# Side-chain replacements in a nanobody designed against a bacterial DUF4143 domain-containing protein

Target, the DUF4143 domain-containing protein: MNLSQRSVLRLREEGYLVENVEKYNAFTKRRNDLFGVIDLLAIGPKETVAVQVTSKGNMSSRIKKIEESENLPLMLGAGWRILVHGWFKEKNRWQVKEFEF

Starting nanobody: QVQLQESGGGLVQPGGSLRLSCSASGSISSFLFMGWYRQALGKQRELVANIWSDGKTLYIDSVKGRFTISRDNAKNMVYLQMNSLKPEDTAVYFCNALGKPSEDALKTPQYWGQGTQVTVSS

Co-folded model of the target and the binder:
């Protein structure tokens, strides 16, 4: 199970409607994040949550990418929650560190 | 907890100017960015302008060339100079700030002012 799927399951367990919005473009052979920074979009009854999924070791790099994004003020201004999920194993169990802008 | 307070709103004729001020109760150098949003009656709040801690700015297209955002770290102030005002600029203007991210923290705090009314009417 890849890290994005782990986040999808976690968010669905929390009651969100979740879609992976990172798309592979076969013509350019590149993966494209939504607005350059978002892997998952999760819709709840009262909120929209956008999630970047990575390993714990890569969290700081991914947080920095998001903080430098010109889209961040617009997404937050629209009322979106912006999360970074950092997955890691501890004592042979998958764990996630969650950061919110 | 940081508090943001706007001032400088008022009634102005089309083509006029206003300068909005936002004072922070703490050091603004500790924020990732600050910005101005506006909400017209019956509409959703929208971003107007944003200024990052390194001085980079962002404006929505409808205000480019007319509005200027600036910051004064020594005074803990952010400003919005609004020139060539139009009736469409009528709204409540809110100051906003986002704290700098830290991996050791679980969340970056976001702060909002209470808003100041700007009315552009002939």
């Amino acid at each position: 199970m890849n890290l994005s799927q782990r986040s999808v399951l976690r968010l669905r367990e929390e009651g969100y409607l979740v879609e992976n919005v990172e798309k592979y473009n076969a013509f350019t052979k590149r993966r494209n994040d939504l607005f350059g920074v978002i892997d998952l979009l999760a819709i709840g009854p009262k909120e929209t949550v956008a999630v970047q999924v990575t390993s714990k070791g890569n969290m700081s790099s991914r947080i920095k990418k998001i903080e430098e994004s010109e889209n961040l003020p617009l997404m937050l201004g629209a009322g979106w929650r912006i999360l970074v999920h950092g997955w890691f194993k501890e004592k042979n169990r998958w764990q996630v560190k969650e950061f919110e802008f | 907890q940081v508090q943001l307070q706007e001032s400088g709103g008022g009634l102005v004729q089309p083509g006029g100017s206003l300068r909005l001020s936002c004072s922070a109760s703490g050091s603004i150098s500790s924020f990732l960015f600050m910005g101005w949003y506006r909400q017209a009656l019956g509409k959703q709040r929208e971003l107007v302008a944003n200024i990052w801690s390194d001085g980079k700015t962002l404006y929505i297209d409808s205000v480019k060339g007319r509005f200027t955002i600036s910051r004064d770290n020594a005074k803990n102030m952010v400003y919005l100079q609004m020139n060539s005002l139009k009736p469409e600029d009528t709204a409540v203007y809110f100051c906003n700030a986002l704290g700098k991210p830290s991996e050791d923290a679980l969340k970056t705090p976001q702060y909002w002012g209470q808003g100041t009314q700007v009315t552009v009417s002939s």

The site comprises a largely helical stretch of the target, from Glu67 to Gly77, and its C-terminal strand. In the starting design, the binder's CDR1, CDR2 and framework gather around target Pro73, while CDR3 forms backbone hydrogen bonds with target Glu100 on the strand.

All structures and binding outcomes described here are computed predictions, not measurements. Each step modifies the baseline, the best design so far. Residues are numbered sequentially along each chain, not by an antibody scheme, and belong to the binder unless assigned to the target.

## The helical patch

Step 1, Phe33Gln, replaces a CDR1 ring that rests on target Leu72 and Pro73. The result is a large predicted loss, and the binder cannot be placed reliably. A flexible, polar amide is probably a poor cover for this nonpolar surface.

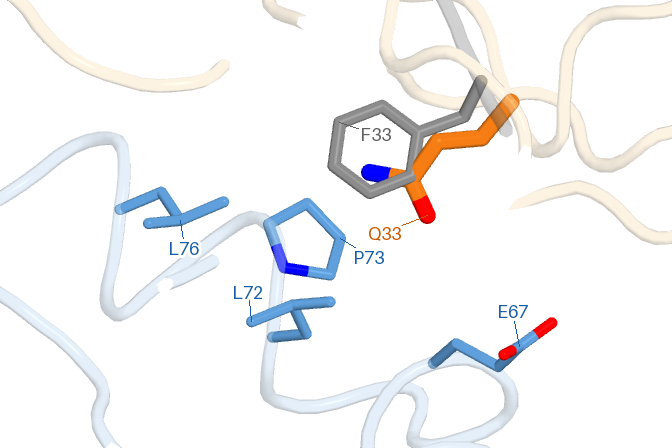
Phe33Gln, with the old side chain in gray, the new one in orange, and target Glu67, Leu72, Pro73 and Leu76 in blue. In every panel, a dashed line is a polar contact in that particular model; the text follows the consensus of the predictions, so the two can differ.

Step 2 makes Trp52Leu in CDR2, where tryptophan contacts target Glu70 and Pro73 and hydrogen-bonds to the backbone of target Glu67. A predicted loss follows. Leucine keeps both packing contacts, and Phe33 now reaches target Leu76, but the hydrogen bond disappears. The missing bond, the missing aromatic face or both may be responsible.

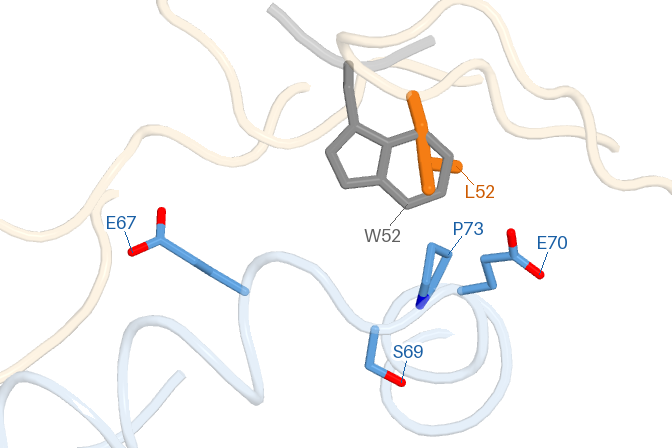
Trp52Leu beside target Glu67, Ser69, Glu70 and Pro73.

Step 3 combines Phe33Val with Leu98Gly and Asp104His in CDR3. Phe33 covers target Leu72 and Pro73, Leu98 meets target Leu76, and Asp104 has no stable partner. The predicted loss is large, with no dependable binding mode. Shrinking two hydrophobic side chains plausibly uncovers the patch, although the three effects cannot be separated.

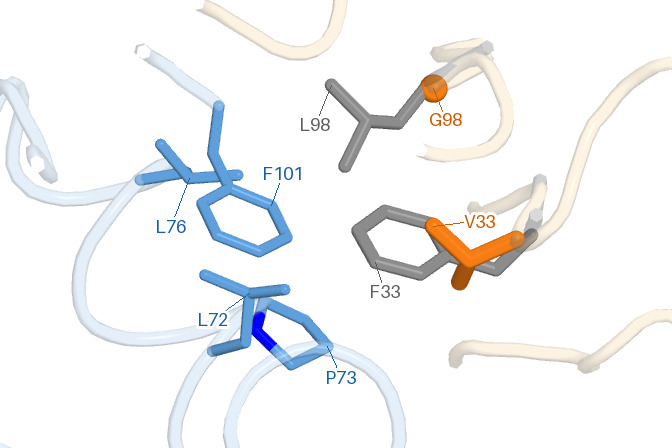
Phe33Val and Leu98Gly overlaid on the baseline pose, with target Leu72, Pro73, Leu76 and Phe101.

## CDR3, the terminal strand and the adjoining helix

Step 4 introduces Trp52Phe, Leu106Met and Thr108Tyr. Trp52 contacts target Glu67, Glu70 and Pro73. In CDR3, Leu106 and Thr108 pair through their backbones with target Glu100, and Thr108 also touches target Phe101. Together the replacements give a predicted gain, and all three enter the baseline.

The backbone pairing persists. Met106 adds packing against target Lys97 and Phe99, while Tyr108 lies against target Glu67, Phe99 and Phe101 and hydrogen-bonds to that glutamate. Salt bridges appear from Lys100 to target Glu67 and from Lys107 to target Glu100, and Phe33 reaches target Leu76. Phe52 retains only target Pro73, and Pro101 leaves target Glu67 and Phe99. Fuller packing between helix and strand is a likely benefit, but no single replacement can be credited.

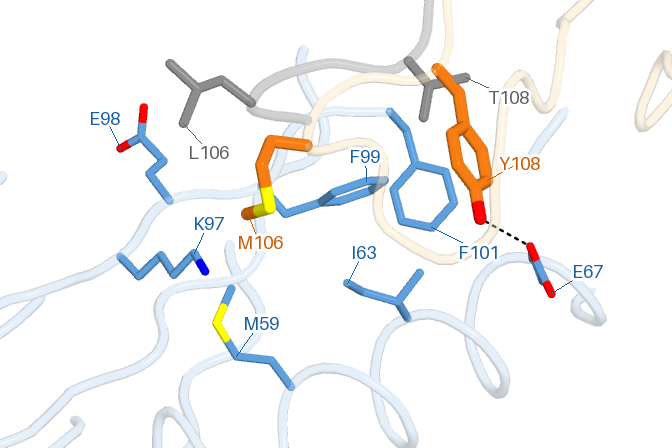
Thr108Tyr and Leu106Met among target Ile63, Glu67, Lys97, Phe99 and Phe101.

In step 5, Tyr108Pro replaces the tyrosine that spans target Glu67, Phe99 and Phe101 and pairs with target Glu100. This brings a large predicted loss and leaves the binder's position uncertain. Proline lacks both the phenol ring and a backbone NH, so it may disrupt packing and strand pairing at once.

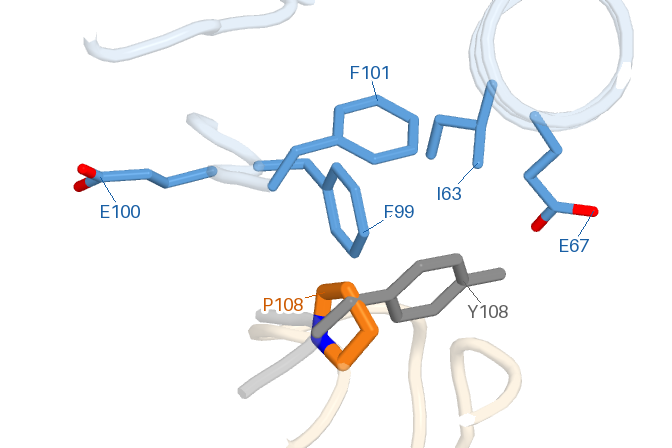
Tyr108Pro with target Ile63, Glu67, Phe99, Glu100 and Phe101.

Step 6, Lys100His, alters the CDR3 residue that forms a salt bridge with target Glu67. The predicted loss is large, and no convincing complex emerges. Histidine is shorter and mostly uncharged at neutral pH, so it probably cannot maintain the bridge.

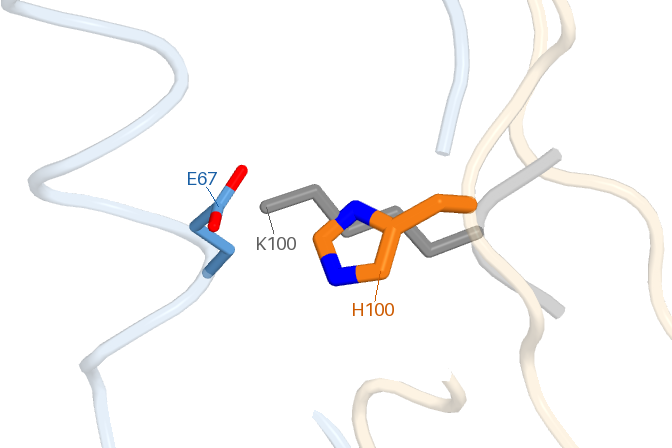
Lys100His next to target Glu67.

Step 7 groups Leu58Phe in CDR2 with Ala105Tyr and Lys107Val in CDR3. Leu58 and Ala105 only graze target Glu70 and Phe99, respectively, whereas Lys107 forms a salt bridge with target Glu100. A large predicted loss results, without a trustworthy pose. Removal of the charge or crowding by either new ring could contribute.

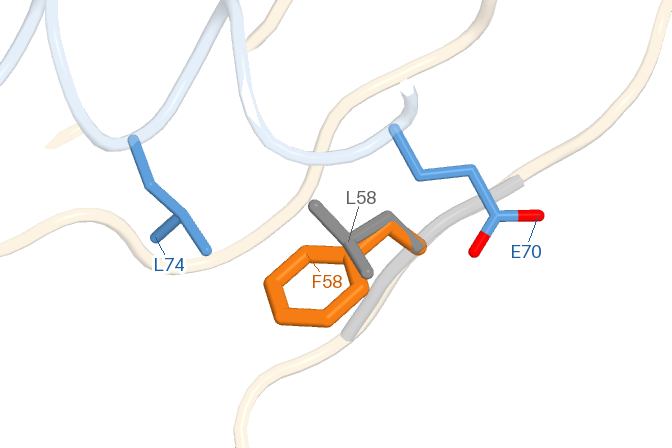
Leu58Phe overlaid on the baseline pose, with target Glu70 and Leu74.

Step 8 makes Phe33Tyr, Met106Arg and Tyr108Ala. Phe33 covers target Leu72, Pro73 and Leu76, Met106 lies on target Lys97 and Phe99, and Tyr108 links target Glu67 to the strand. The combination is a predicted loss.

Backbone pairing survives, but Tyr33 misses target Leu76, Arg106 loses the methionine's packing, and Ala108 no longer reaches target Glu67. Both CDR3 salt bridges also vanish. Backbone bonds apparently do not compensate for the missing side-chain contacts, though each replacement's share is unknown.

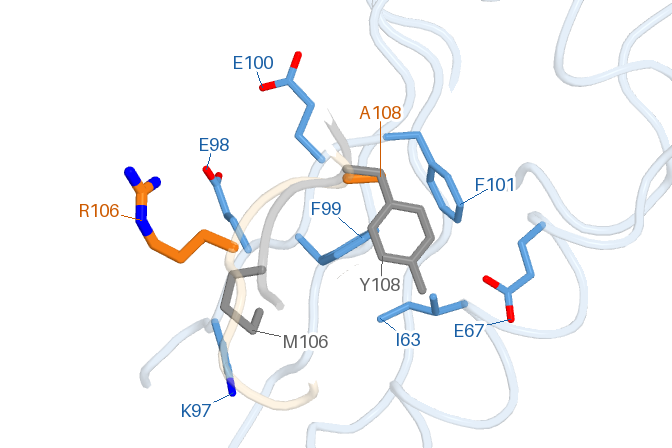
Tyr108Ala and Met106Arg with target Glu67, Lys97, Phe99, Glu100 and Phe101.

In step 9, Gln110Leu changes a CDR3 residue that makes only glancing contact with target Leu76. It yields a predicted gain and is carried forward. Leu110 now rests against that leucine, plausibly extending the hydrophobic cover of the helix. Elsewhere, Phe52 picks up target Glu70 and Tyr108 picks up target Ile63, while Leu98 loses target Phe101.

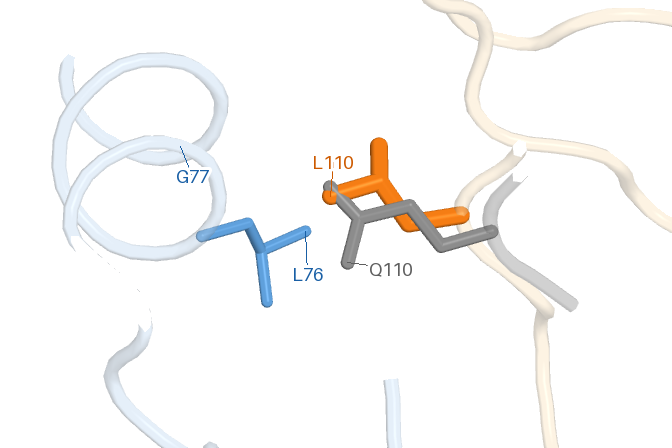
Gln110Leu beside target Leu76 and Gly77.

Step 10, Tyr108Ser, replaces the ring that now contacts target Ile63, Glu67, Phe99 and Phe101. The outcome is a large predicted loss. Serine keeps the backbone pairing and touches both target phenylalanines, but the helix contacts and both CDR3 salt bridges are gone. Its hydroxyl probably sits too close to the backbone to reach target Glu67. The contacts do not explain why this fares worse than the alanine combination did against its own baseline.

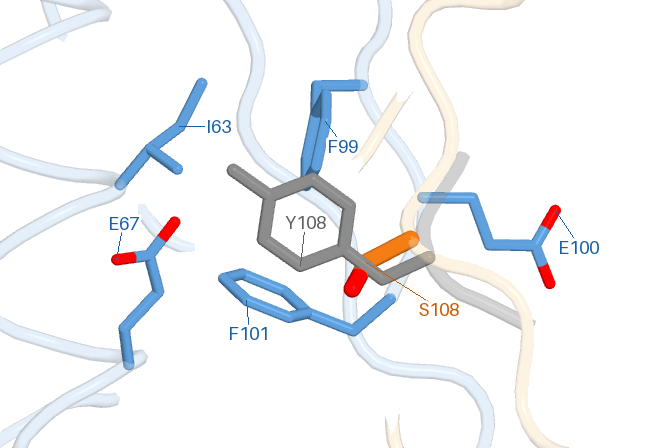
Tyr108Ser with target Ile63, Glu67, Phe99, Glu100 and Phe101.

Step 11, Tyr108Thr, restores the starting residue at this same junction of target helix and strand. The predicted loss is large, and the binder has no reliable placement. This supports a contribution from tyrosine in step 4. Because threonine permits a defined complex in the starting design, its effect seems to depend on the surrounding replacements.

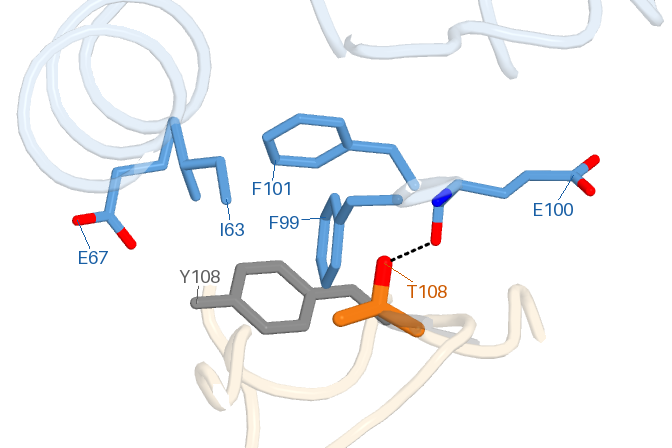
Tyr108Thr with target Ile63, Glu67, Phe99, Glu100 and Phe101.

## The CDR2 edge and the helix–strand junction

Step 12 introduces Ser53Asp at a CDR2 position with no persistent target contact. A predicted gain results, and Asp53 joins the baseline. The aspartate also lacks a steady partner. Leu98 regains target Phe101, while Phe52 releases target Glu70 and Tyr108 releases target Ile63. These shifts do not explain the gain, which may be indirect.

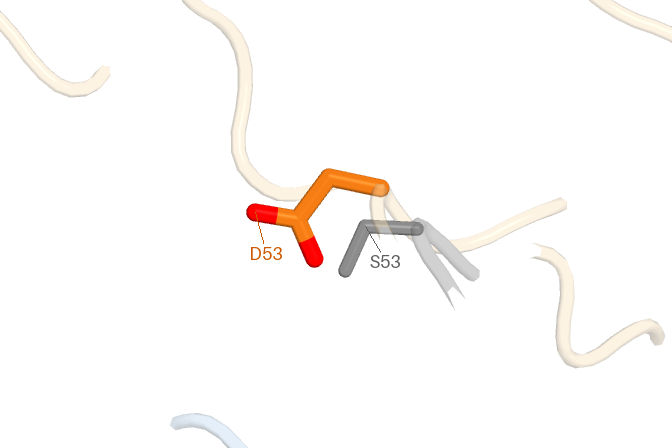
Ser53Asp, with no target residue near enough to be drawn.

Step 13 combines Leu32Ala and Phe33Tyr in CDR1 with Tyr108Phe. Leu32 touches target Glu67, Phe33 covers target Leu72, Pro73 and Leu76, and Tyr108 hydrogen-bonds to target Glu67. Together they produce a large predicted loss.

Ala32 still touches the glutamate, and Phe108 keeps the ring contacts and backbone pairing but lacks the side-chain hydrogen bond. As in step 8, Tyr33 misses target Leu76 and Leu98 loses target Phe101. A hydroxyl may therefore help on the ring at 108 and hinder at 33, but neither change is tested alone.

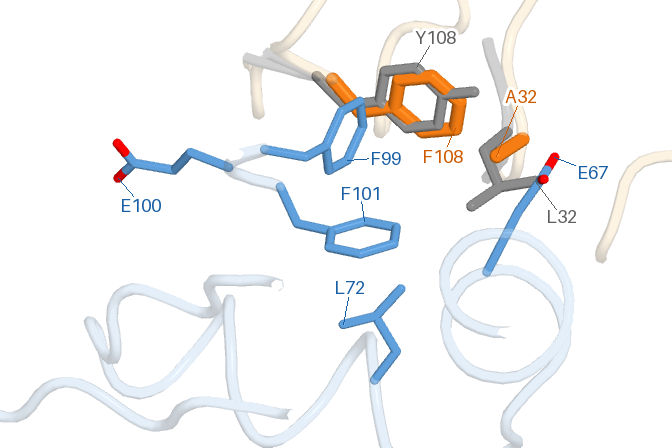
Tyr108Phe and Leu32Ala with target Glu67, Leu72, Phe99, Glu100 and Phe101.

Step 14, Tyr108Val, puts a branched aliphatic residue where tyrosine meets target Glu67, Phe99 and Phe101. It causes a large predicted loss, with no well-defined complex. Valine offers neither the reach nor the hydroxyl of tyrosine, suggesting that hydrophobicity alone is insufficient here.

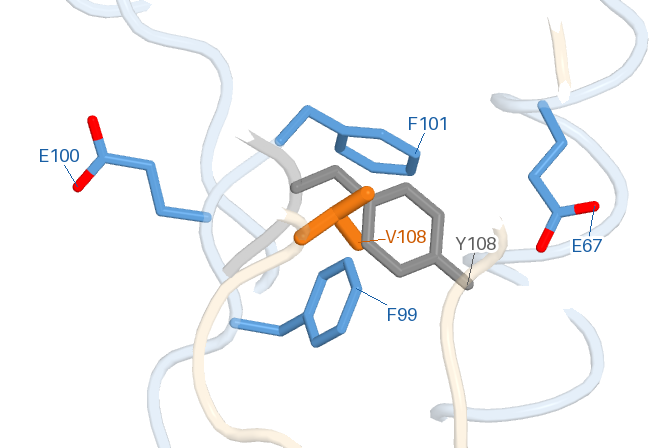
Tyr108Val with target Glu67, Phe99, Glu100 and Phe101.

In step 15, Leu58Val shortens a CDR2 side chain that now leans on target Glu70. The prediction is essentially unchanged, and the baseline keeps leucine. Valine preserves the contact, and a new hydrogen bond from Lys56 to the backbone of target Glu68 brings no evident advantage.

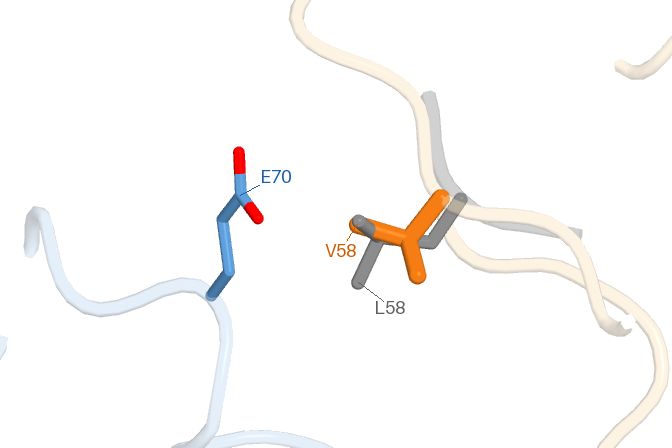
Leu58Val beside target Glu70.

Step 16, Leu58Met, exchanges the same leucine at target Glu70 for an unbranched side chain. Neither gain nor loss is predicted, so the baseline stands. Methionine makes the same contact, suggesting that this position accepts several nonpolar shapes of moderate size.

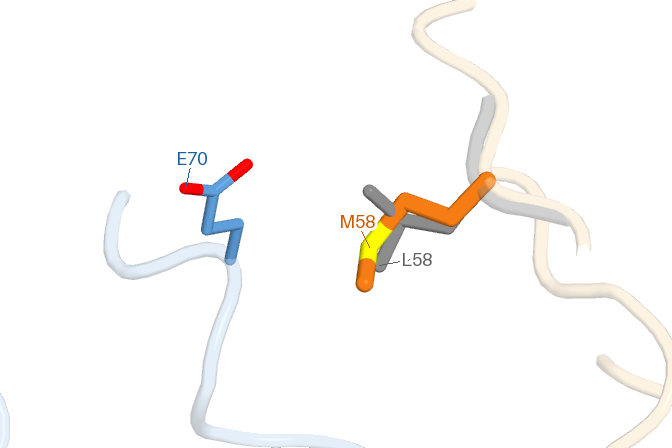
Leu58Met beside target Glu70.

## The whole interface

The best design overall, reached in step 12, is: QVQLQESGGGLVQPGGSLRLSCSASGSISSFLFMGWYRQALGKQRELVANIFDDGKTLYIDSVKGRFTISRDNAKNMVYLQMNSLKPEDTAVYFCNALGKPSEDAMKYPLYWGQGTQVTVSS

It carries Trp52Phe, Ser53Asp, Leu106Met, Thr108Tyr and Gln110Leu. These amount to a large predicted gain over the start, with an interface modelled at moderate confidence.

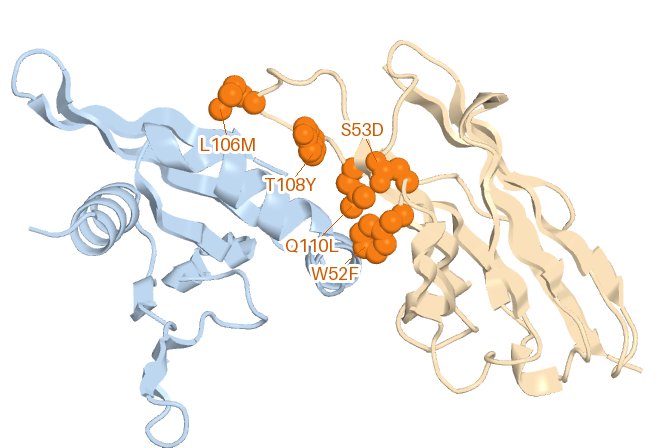
The final complex, with the target in pale blue, the binder in pale orange and side chains that differ from the start as orange spheres.

The predictions favor a binder that covers the target's nonpolar helical patch while pairing with its terminal strand. Around target Leu72, Pro73 and Leu76, this means aromatic rings at binder positions 33 and 52 and leucines at 98 and 110. Along the strand, the backbones of Met106 and Tyr108 bond to target Glu100 while their side chains cover target Phe99. Tyrosine is the best residue tried at 108, probably because it also reaches target Glu67. Lys100 and Lys107 supply positive charges opposite target Glu67 and Glu100, and Asp53 is favored for reasons that remain unclear. Support for Phe52, Leu98, Met106 and Lys107 comes only from combined replacements.

Position 58 tolerates leucine, valine or methionine. The predictions argue against a flexible polar residue at 33, leucine in place of the ring at 52, removal of the charge at 100, and small, β-branched or proline residues at 108.